Tuning a minibinder against a DUF1048 protein

The surface this binder covers is a stretch of helices and connecting loops, where aromatic and aliphatic side chains lie among lysines, arginines and acidic residues. It belongs to a DUF1048 domain-containing protein from Actinomycetes. All the structures and binding effects here, however believable, are computed rather than measured.

The target sequence is: MRNPIEYIVGDLEAKKQWREYKTRVKALPSAYRTAYKGLERYATIFGPVDHSDSMMNMFGDLVDLMERAAVDGHPVRDVVGEDPTDFMESFIDAYRGNGKSFVEKERFKLADSLDRAVAEQESRSAGEGGRQ

The starting binder, 83 residues long, is: SDEISKLLAKELLKKMKSKDDEEIREIIKELLSKGLFEVIFRILREVEDDDIFDIIMDVIFESGEAGHVFGKMHEFVEKFYDQ

Predicted complex (target, then binder):
Amino acid sequence: MRNPIEYIVGDLEAKKQWREYKTRVKALPSAYRTAYKGLERYATIFGPVDHSDSMMNMFGDLVDLMERAAVDGHPVRDVVGEDPTDFMESFIDAYRGNGKSFVEKERFKLADSLDRAVAEQESRSAGEGGRQ
Amino acid sequence: SDEISKLLAKELLKKMKSKDDEEIREIIKELLSKGLFEVIFRILREVEDDDIFDIIMDVIFESGEAGHVFGKMHEFVEKFYDQ
């Protein structure tokens, strides 16, 4: 375990991170700031359940994304898409639980892609086989 | 205790509308110190004022135990999804 000075510095750093985060959110352009508050509320309720620093990490990455998109001149609609809830669920999933959940989702996407490719090949082969 | 948490959350939401920032902070600090995470979760879900929401989040993060607090609060998510 770290010595008492490192523990005190860690607590001060967490408070500083949160205050800096709030300043960054308030500095977003108006359209982004308004949309962000809704996203923030959603993430607060449905965020990770793993008793870690995942919430602060998630909020930091979300404000990073919004800042970069705003600087690049993108409309906020382009970032969140037509379904902000789906956007947030996809975003939050990166911070949920353990690495197994994330890895399992990536494995499923790959397996699903392969299943579609096989189905397409079988459909094409069935059409070609009718010549013979 | 589910009904007690629901009633307490509703009463505290009413009180906080008429209280200044420091009084609100003290309410949330007391809830945290007592481990009343379901009450805090209900308040966060239902609070309409962004400034009050921000004060609650301030207290949680300034506690130095935000990960634990959110972890405990999110154990109640199934209550709000379960049929």
């Amino acid at each position: 375990m770290r010595n008492p000075i490192e523990y005190i510095v860690g607590d001060l750093e967490a408070k500083k991170q949160w205050r800096e985060y709030k300043t960054r959110v308030k500095a977003l352009p108006s359209a982004y700031r308004t949309a962000y508050k809704g996203l923030e509320r959603y993430a607060t309720i449905f965020g990770p359940v793993d008793h870690s620093d995942s919430m602060m990490n998630m909020f930091g990455d979300l404000v990073d994304l919004m800042e970069r998109a705003a600087v690049d001149g993108h409309p906020v609609r382009d970032v969140v898409g037509e379904d902000p809830t789906d956007f947030m669920e996809s975003f939050i999933d990166a911070y949920r639980g353990n690495g197994k959940s994330f890895v399992e989702k990536e494995r499923f996407k790959l397996a699903d892609s392969l299943d579609r490719a096989v189905a397409e090949q079988e459909s094409r082969s069935a059409g070609e086989g009718g010549r013979q | 205790s589910d009904e007690i948490s629901k009633l307490l959350a509703k009463e505290l939401l009413k009180k906080m509308k008429s209280k200044d920032d420091e009084e609100i902070r003290e309410i949330i600090k007391e809830l945290l110190s007592k481990g009343l995470f379901e009450v805090i979760f209900r308040i966060l879900r239902e609070v309409e004022d962004d400034d009050i929401f921000d004060i609650i989040m301030d207290v949680i993060f300034e506690s130095g135990e935000a990960g634990h607090v959110f972890g405990k609060m999110h154990e109640f998510v199934e209550k709000f999804y379960d049929q």

Every mutation is in the binder, and each mutant is built from the running best and compared with it.

G64→P ranks lower than the starting design and is dropped. The loop glycine has no consistent contact with the target, and proline only grazes the target's D11. The cost may lie in the backbone, since proline cannot adopt many of the shapes open to glycine.

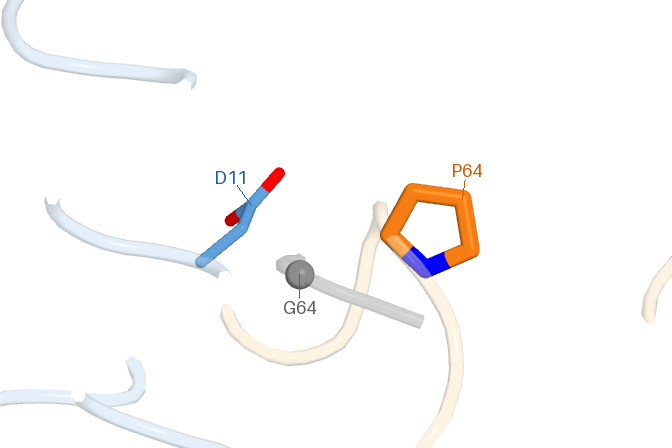
G64→P beside the target's D11, with the old side chain in gray, the new one in orange and target residues in blue. Throughout, dashed lines are the polar contacts of just the one model drawn; the text goes by what most predictions agree on, which may be fewer bonds.

D50→E is predicted to bind more tightly and becomes the running best. In helix 4, the aspartate rests against the target's K37, whereas glutamate forms a salt bridge with it. The extra methylene probably helps the carboxylate reach the lysine's charged tip.

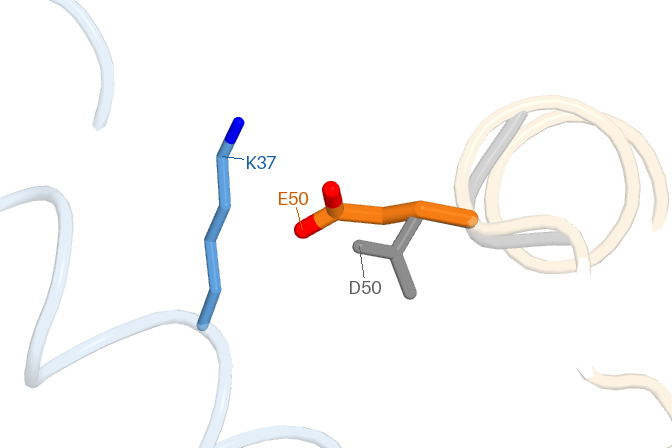
D50→E with the target's K37, the old binder laid onto the new pose.

The double mutant F41→Y, H74→A ranks higher, and both mutations are carried forward. In helix 3, tyrosine keeps phenylalanine's packing on the target's I45 and adds a hydrogen bond to that residue's backbone. In helix 5, histidine lies against the target's V49 and D50, while the smaller alanine sits on P48 and V49, a nonpolar patch suited to a methyl group. Either change could account for the gain.

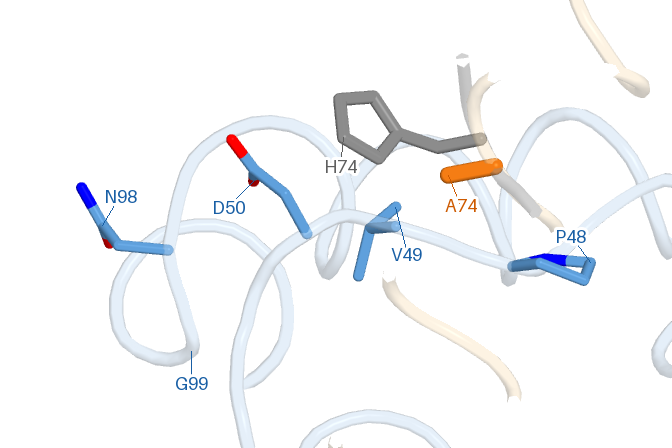
H74→A near the target's P48, V49 and D50.

Pairing V59→M with V77→I is predicted to be strongly deleterious, and neither is kept. Methionine gives up valine's faint contact with the target's Y7. In helix 5, V77 touches both F46 and P48 of the target, but isoleucine holds only P48. The binder's F61 picks up the target's M55, while Y41 loses its packing on I45. The larger side chains may unsettle the fit, though their effects cannot be separated.

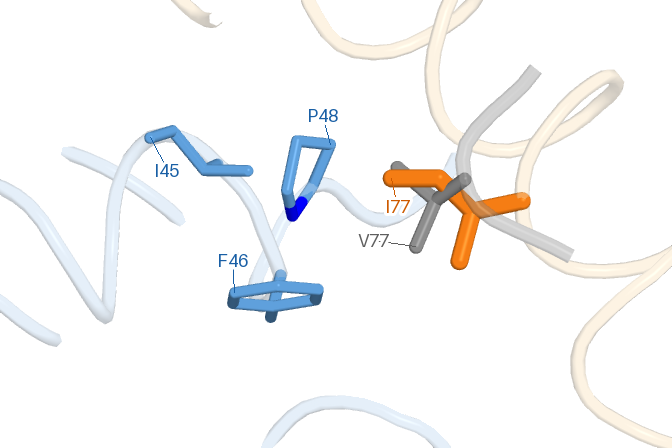
V77→I beside the target's I45, F46 and P48.

V77→S ranks lower and is set aside. Serine stays on the target's P48 but loses F46, and the binder's F70 comes off P48, although F61 gains the target's A14. A small polar group is probably a poor substitute for valine against two nonpolar rings.

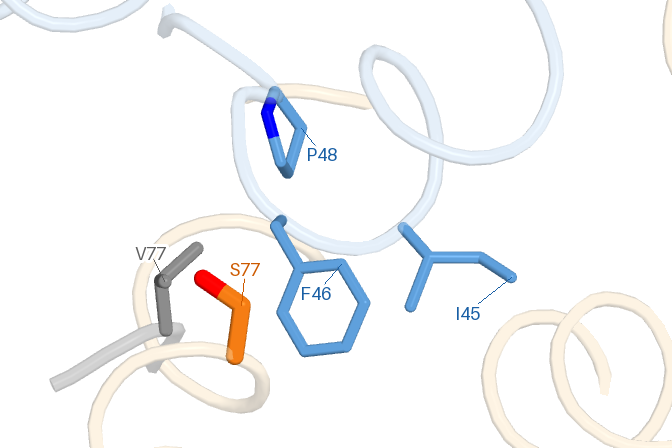
V77→S with the target's I45, F46 and P48.

G67→D is predicted to be neutral, so glycine stays. This helix 5 position only skims the target's H51 and S52, whereas aspartate meets S54 and hydrogen bonds to the backbone of M55. The cost of pulling a carboxylate away from water may cancel the new bond.

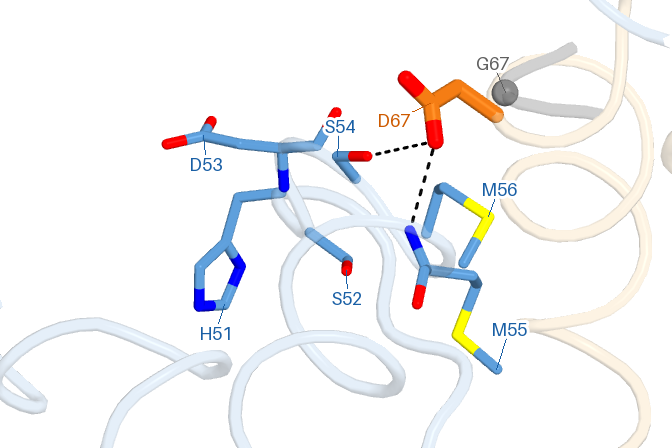
G67→D alongside the target's H51 through M56.

G64→P, now made on the current running best, is predicted to bind much more weakly and is discarded. Here glycine brushes the target's D11 and A14, and proline brushes only D11, while the binder's F61 gains M55 on the target. Such small shifts hardly explain the drop, which again suggests a loop that needs glycine's flexibility.

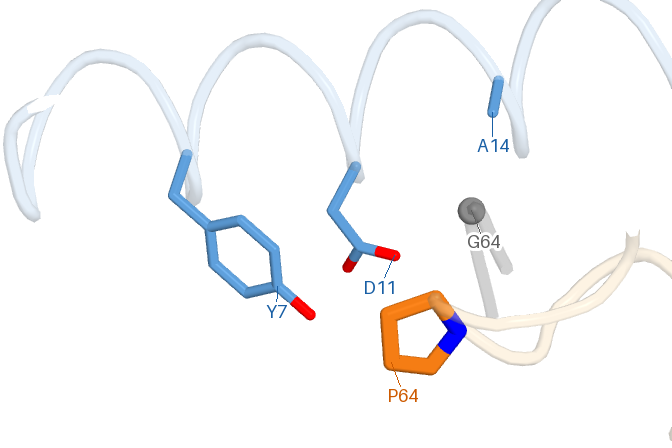
G64→P near the target's Y7, D11 and A14.

Y41→W ranks far lower, and tyrosine remains. Both residues pack against the target's I45 and hydrogen bond to its backbone, so the contacts do not explain the result. The larger indole may simply be harder to accommodate.

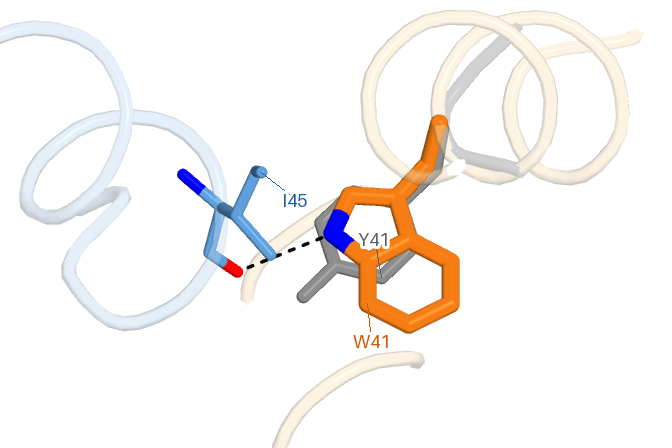
Y41→W at the target's I45, with the old binder overlaid on the new pose.

V77→N is predicted to be strongly deleterious and is not kept. Asparagine makes a hydrogen bond to the backbone of the target's I45 but gives up valine's packing on both F46 and P48. As with serine, a polar group seems unable to make up for lost nonpolar contact.

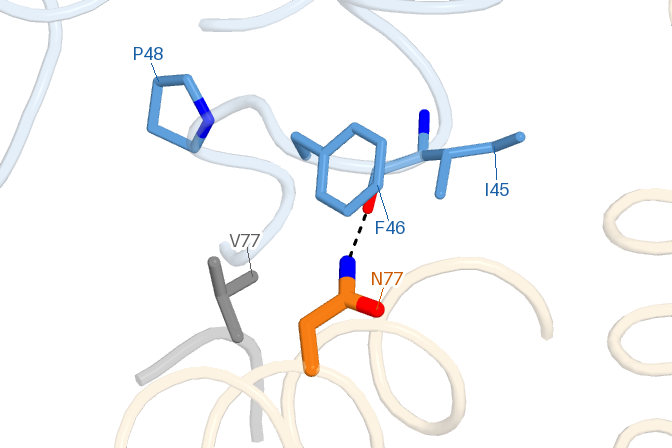
V77→N next to the target's I45, F46 and P48.

With M57→L the design ranks higher and becomes the running best. In helix 4, methionine touches the target's W18, T44 and F59. Leucine keeps W18 and trades the other two for E40, while the binder's L44 takes up contact with the target's T44. Leucine favors helices and has less flexibility to lose on binding, which may explain the gain better than the contacts do.

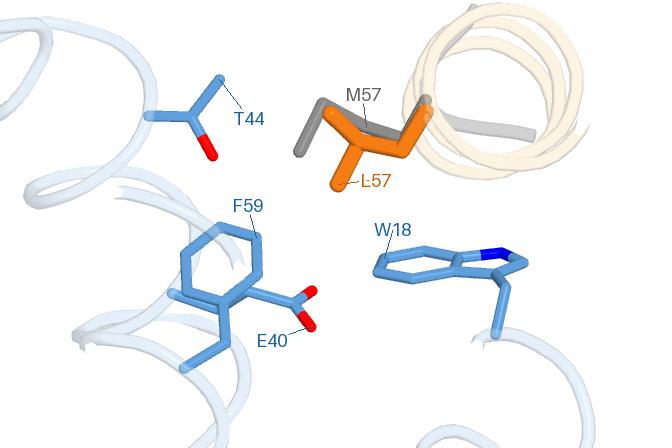
M57→L among the target's W18, E40, T44 and F59.

S33→F ranks about level with the running best, which stays as it is. From helix 2, serine and phenylalanine both meet the target's P4 and I8. The binder's H68 also gains packing and a hydrogen bond with the target's R2, yet neither this nor the larger ring brings a clear advantage.

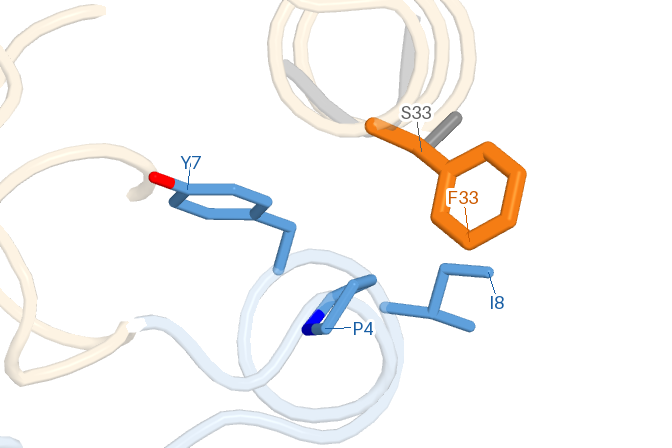
S33→F beside the target's P4, Y7 and I8.

Y41→S is predicted to bind more weakly and is dropped. Serine loses both the packing and the hydrogen bond at the target's I45, and the binder shifts. Its M73 and F80 find the target's I45 and F46, while its L44, L57 and V77 lose T44, E40 and P48, respectively. Tyrosine appears to help hold the pose, and serine is probably too short for that job.

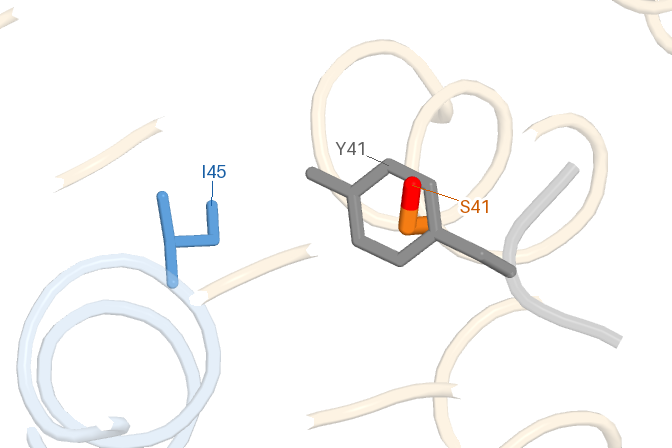
Y41→S and the target's I45.

S33→H is predicted to be neutral and is not adopted. Histidine lets go of the target's P4 and I8, while the binder's E62 gains contact with the target's W18. With three such different side chains faring alike, position 33 seems to contribute little.

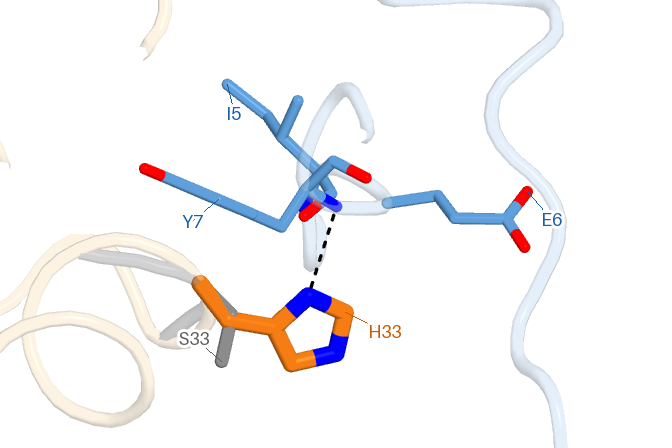
S33→H near the target's I5, E6 and Y7, with the old binder placed on the new pose.

Together, L32→M and E65→L leave the ranking essentially unchanged, and neither is carried forward. Methionine loses L32's contact with the target's Y7. In helix 5, E65 lies against the target's R2 and Y7 and forms a salt bridge with R2, but also sits near the like-charged E6. Leucine only grazes R2 and Y7, removing attraction and repulsion at once, which may balance out. Elsewhere, the binder's E62 gains the target's W18 and L57 loses E40.

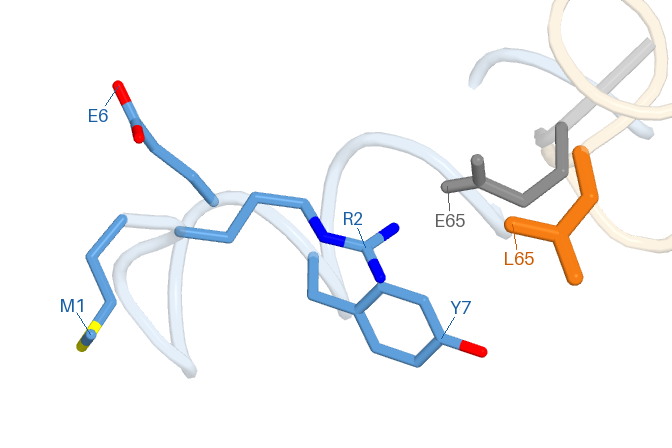
E65→L by the target's M1, R2, E6 and Y7.

The combination of E65→D and A74→V is predicted to be neutral, leaving the running best in place. Aspartate keeps the salt bridge to the target's R2, adds a hydrogen bond to Y7 and avoids E6. Valine extends alanine's contacts with the target's P48 and V49 to D50. The binder's K29 also hydrogen bonds to the target's I8 backbone, and E62 reaches W18 and pairs with R19. These additions do not explain the flat result.

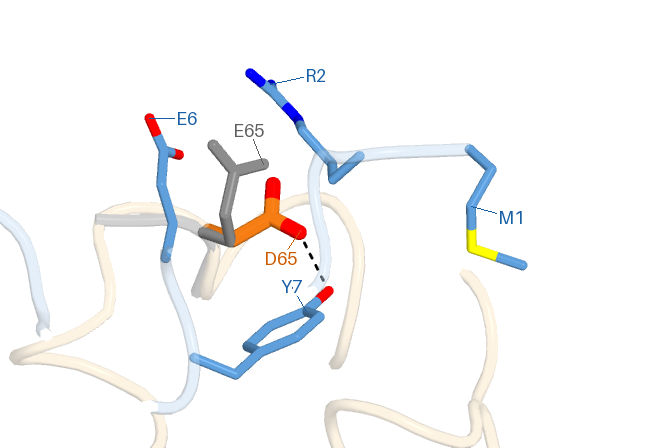
E65→D with the target's M1, R2, E6 and Y7.

R45→K with E65→D ranks about the same and is not kept. Lysine preserves the hydrogen bond from the binder's backbone to the target's R41, which needs no particular side chain, but loses arginine's packing on I45. Aspartate hydrogen bonds to the target's Y7 and clears E6, this time without the R2 salt bridge. The binder's K29 again reaches the target's I8 backbone, while V77 loses F46. Gains and losses may offset each other.

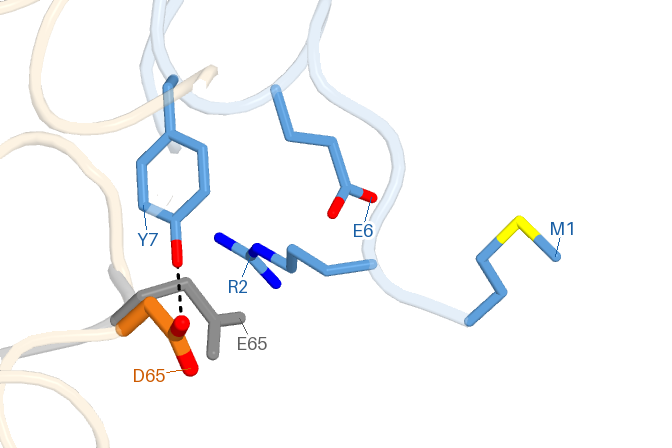
E65→D, from the mutant with R45→K, near the target's R2, E6 and Y7.

On its own, E65→D is predicted to be neutral, so glutamate stays. The shorter acid retains the salt bridge to the target's R2, hydrogen bonds to Y7 and escapes E6, while the binder's E62 gains W18. The tidier chemistry brings no clear reward, suggesting that this position is tolerant.

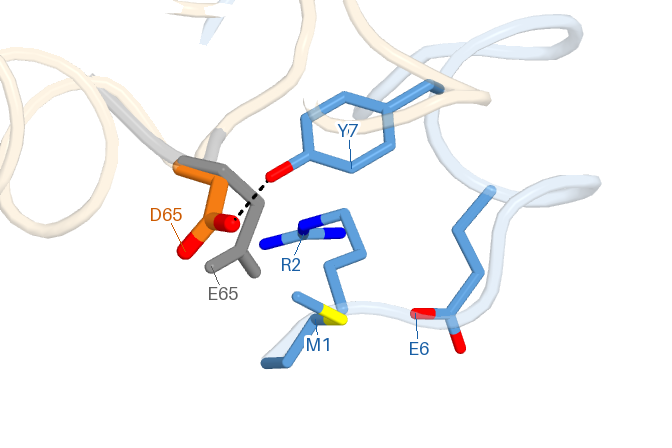
E65→D alone, beside the target's M1, R2, E6 and Y7.

The best design overall carries F41→Y, D50→E, M57→L and H74→A. It ranks far higher than the start, and its interface is predicted with confidence.

Its sequence is: SDEISKLLAKELLKKMKSKDDEEIREIIKELLSKGLFEVIYRILREVEDEDIFDIILDVIFESGEAGHVFGKMAEFVEKFYDQ

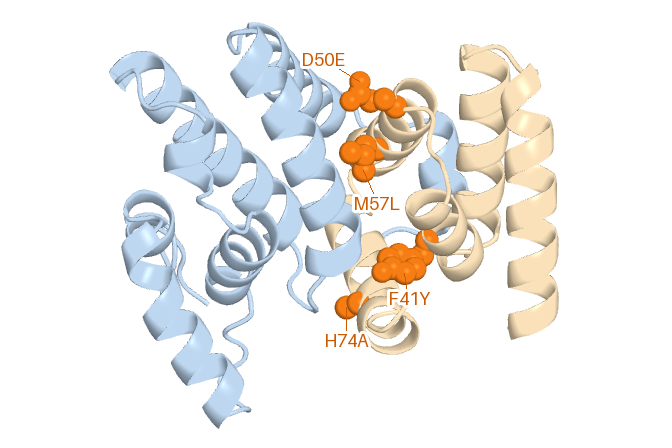
The final complex, with the target in pale blue, the binder in pale orange and side chains that differ from the start as orange spheres.

For this target, the predictions favor closely fitted nonpolar packing with a few well-placed polar contacts. At the target's I45, binder position 41 does well with tyrosine, whose ring packs while its hydroxyl can reach the backbone. Against the target's F46 and P48, position 77 favors valine, with a small nonpolar residue at 74 next to P48 and V49. By the target's W18, leucine is preferred to methionine at 57. The binder's F53, F61, F70 and Y81 supply further aromatic packing, though none was varied.

The target's lysines are met by acids. Glutamate is favored over aspartate at binder position 50, although the final model shows it resting on K37 without the salt bridge. The binder's D54 does pair with K37, and D58 with K22. Positions 33, 65 and 67 look tolerant, and extra contacts there bring no predicted gain. The predictions argue against proline at 64, tryptophan or serine at 41, polar residues at 77, and the combination of methionine at 59 with isoleucine at 77.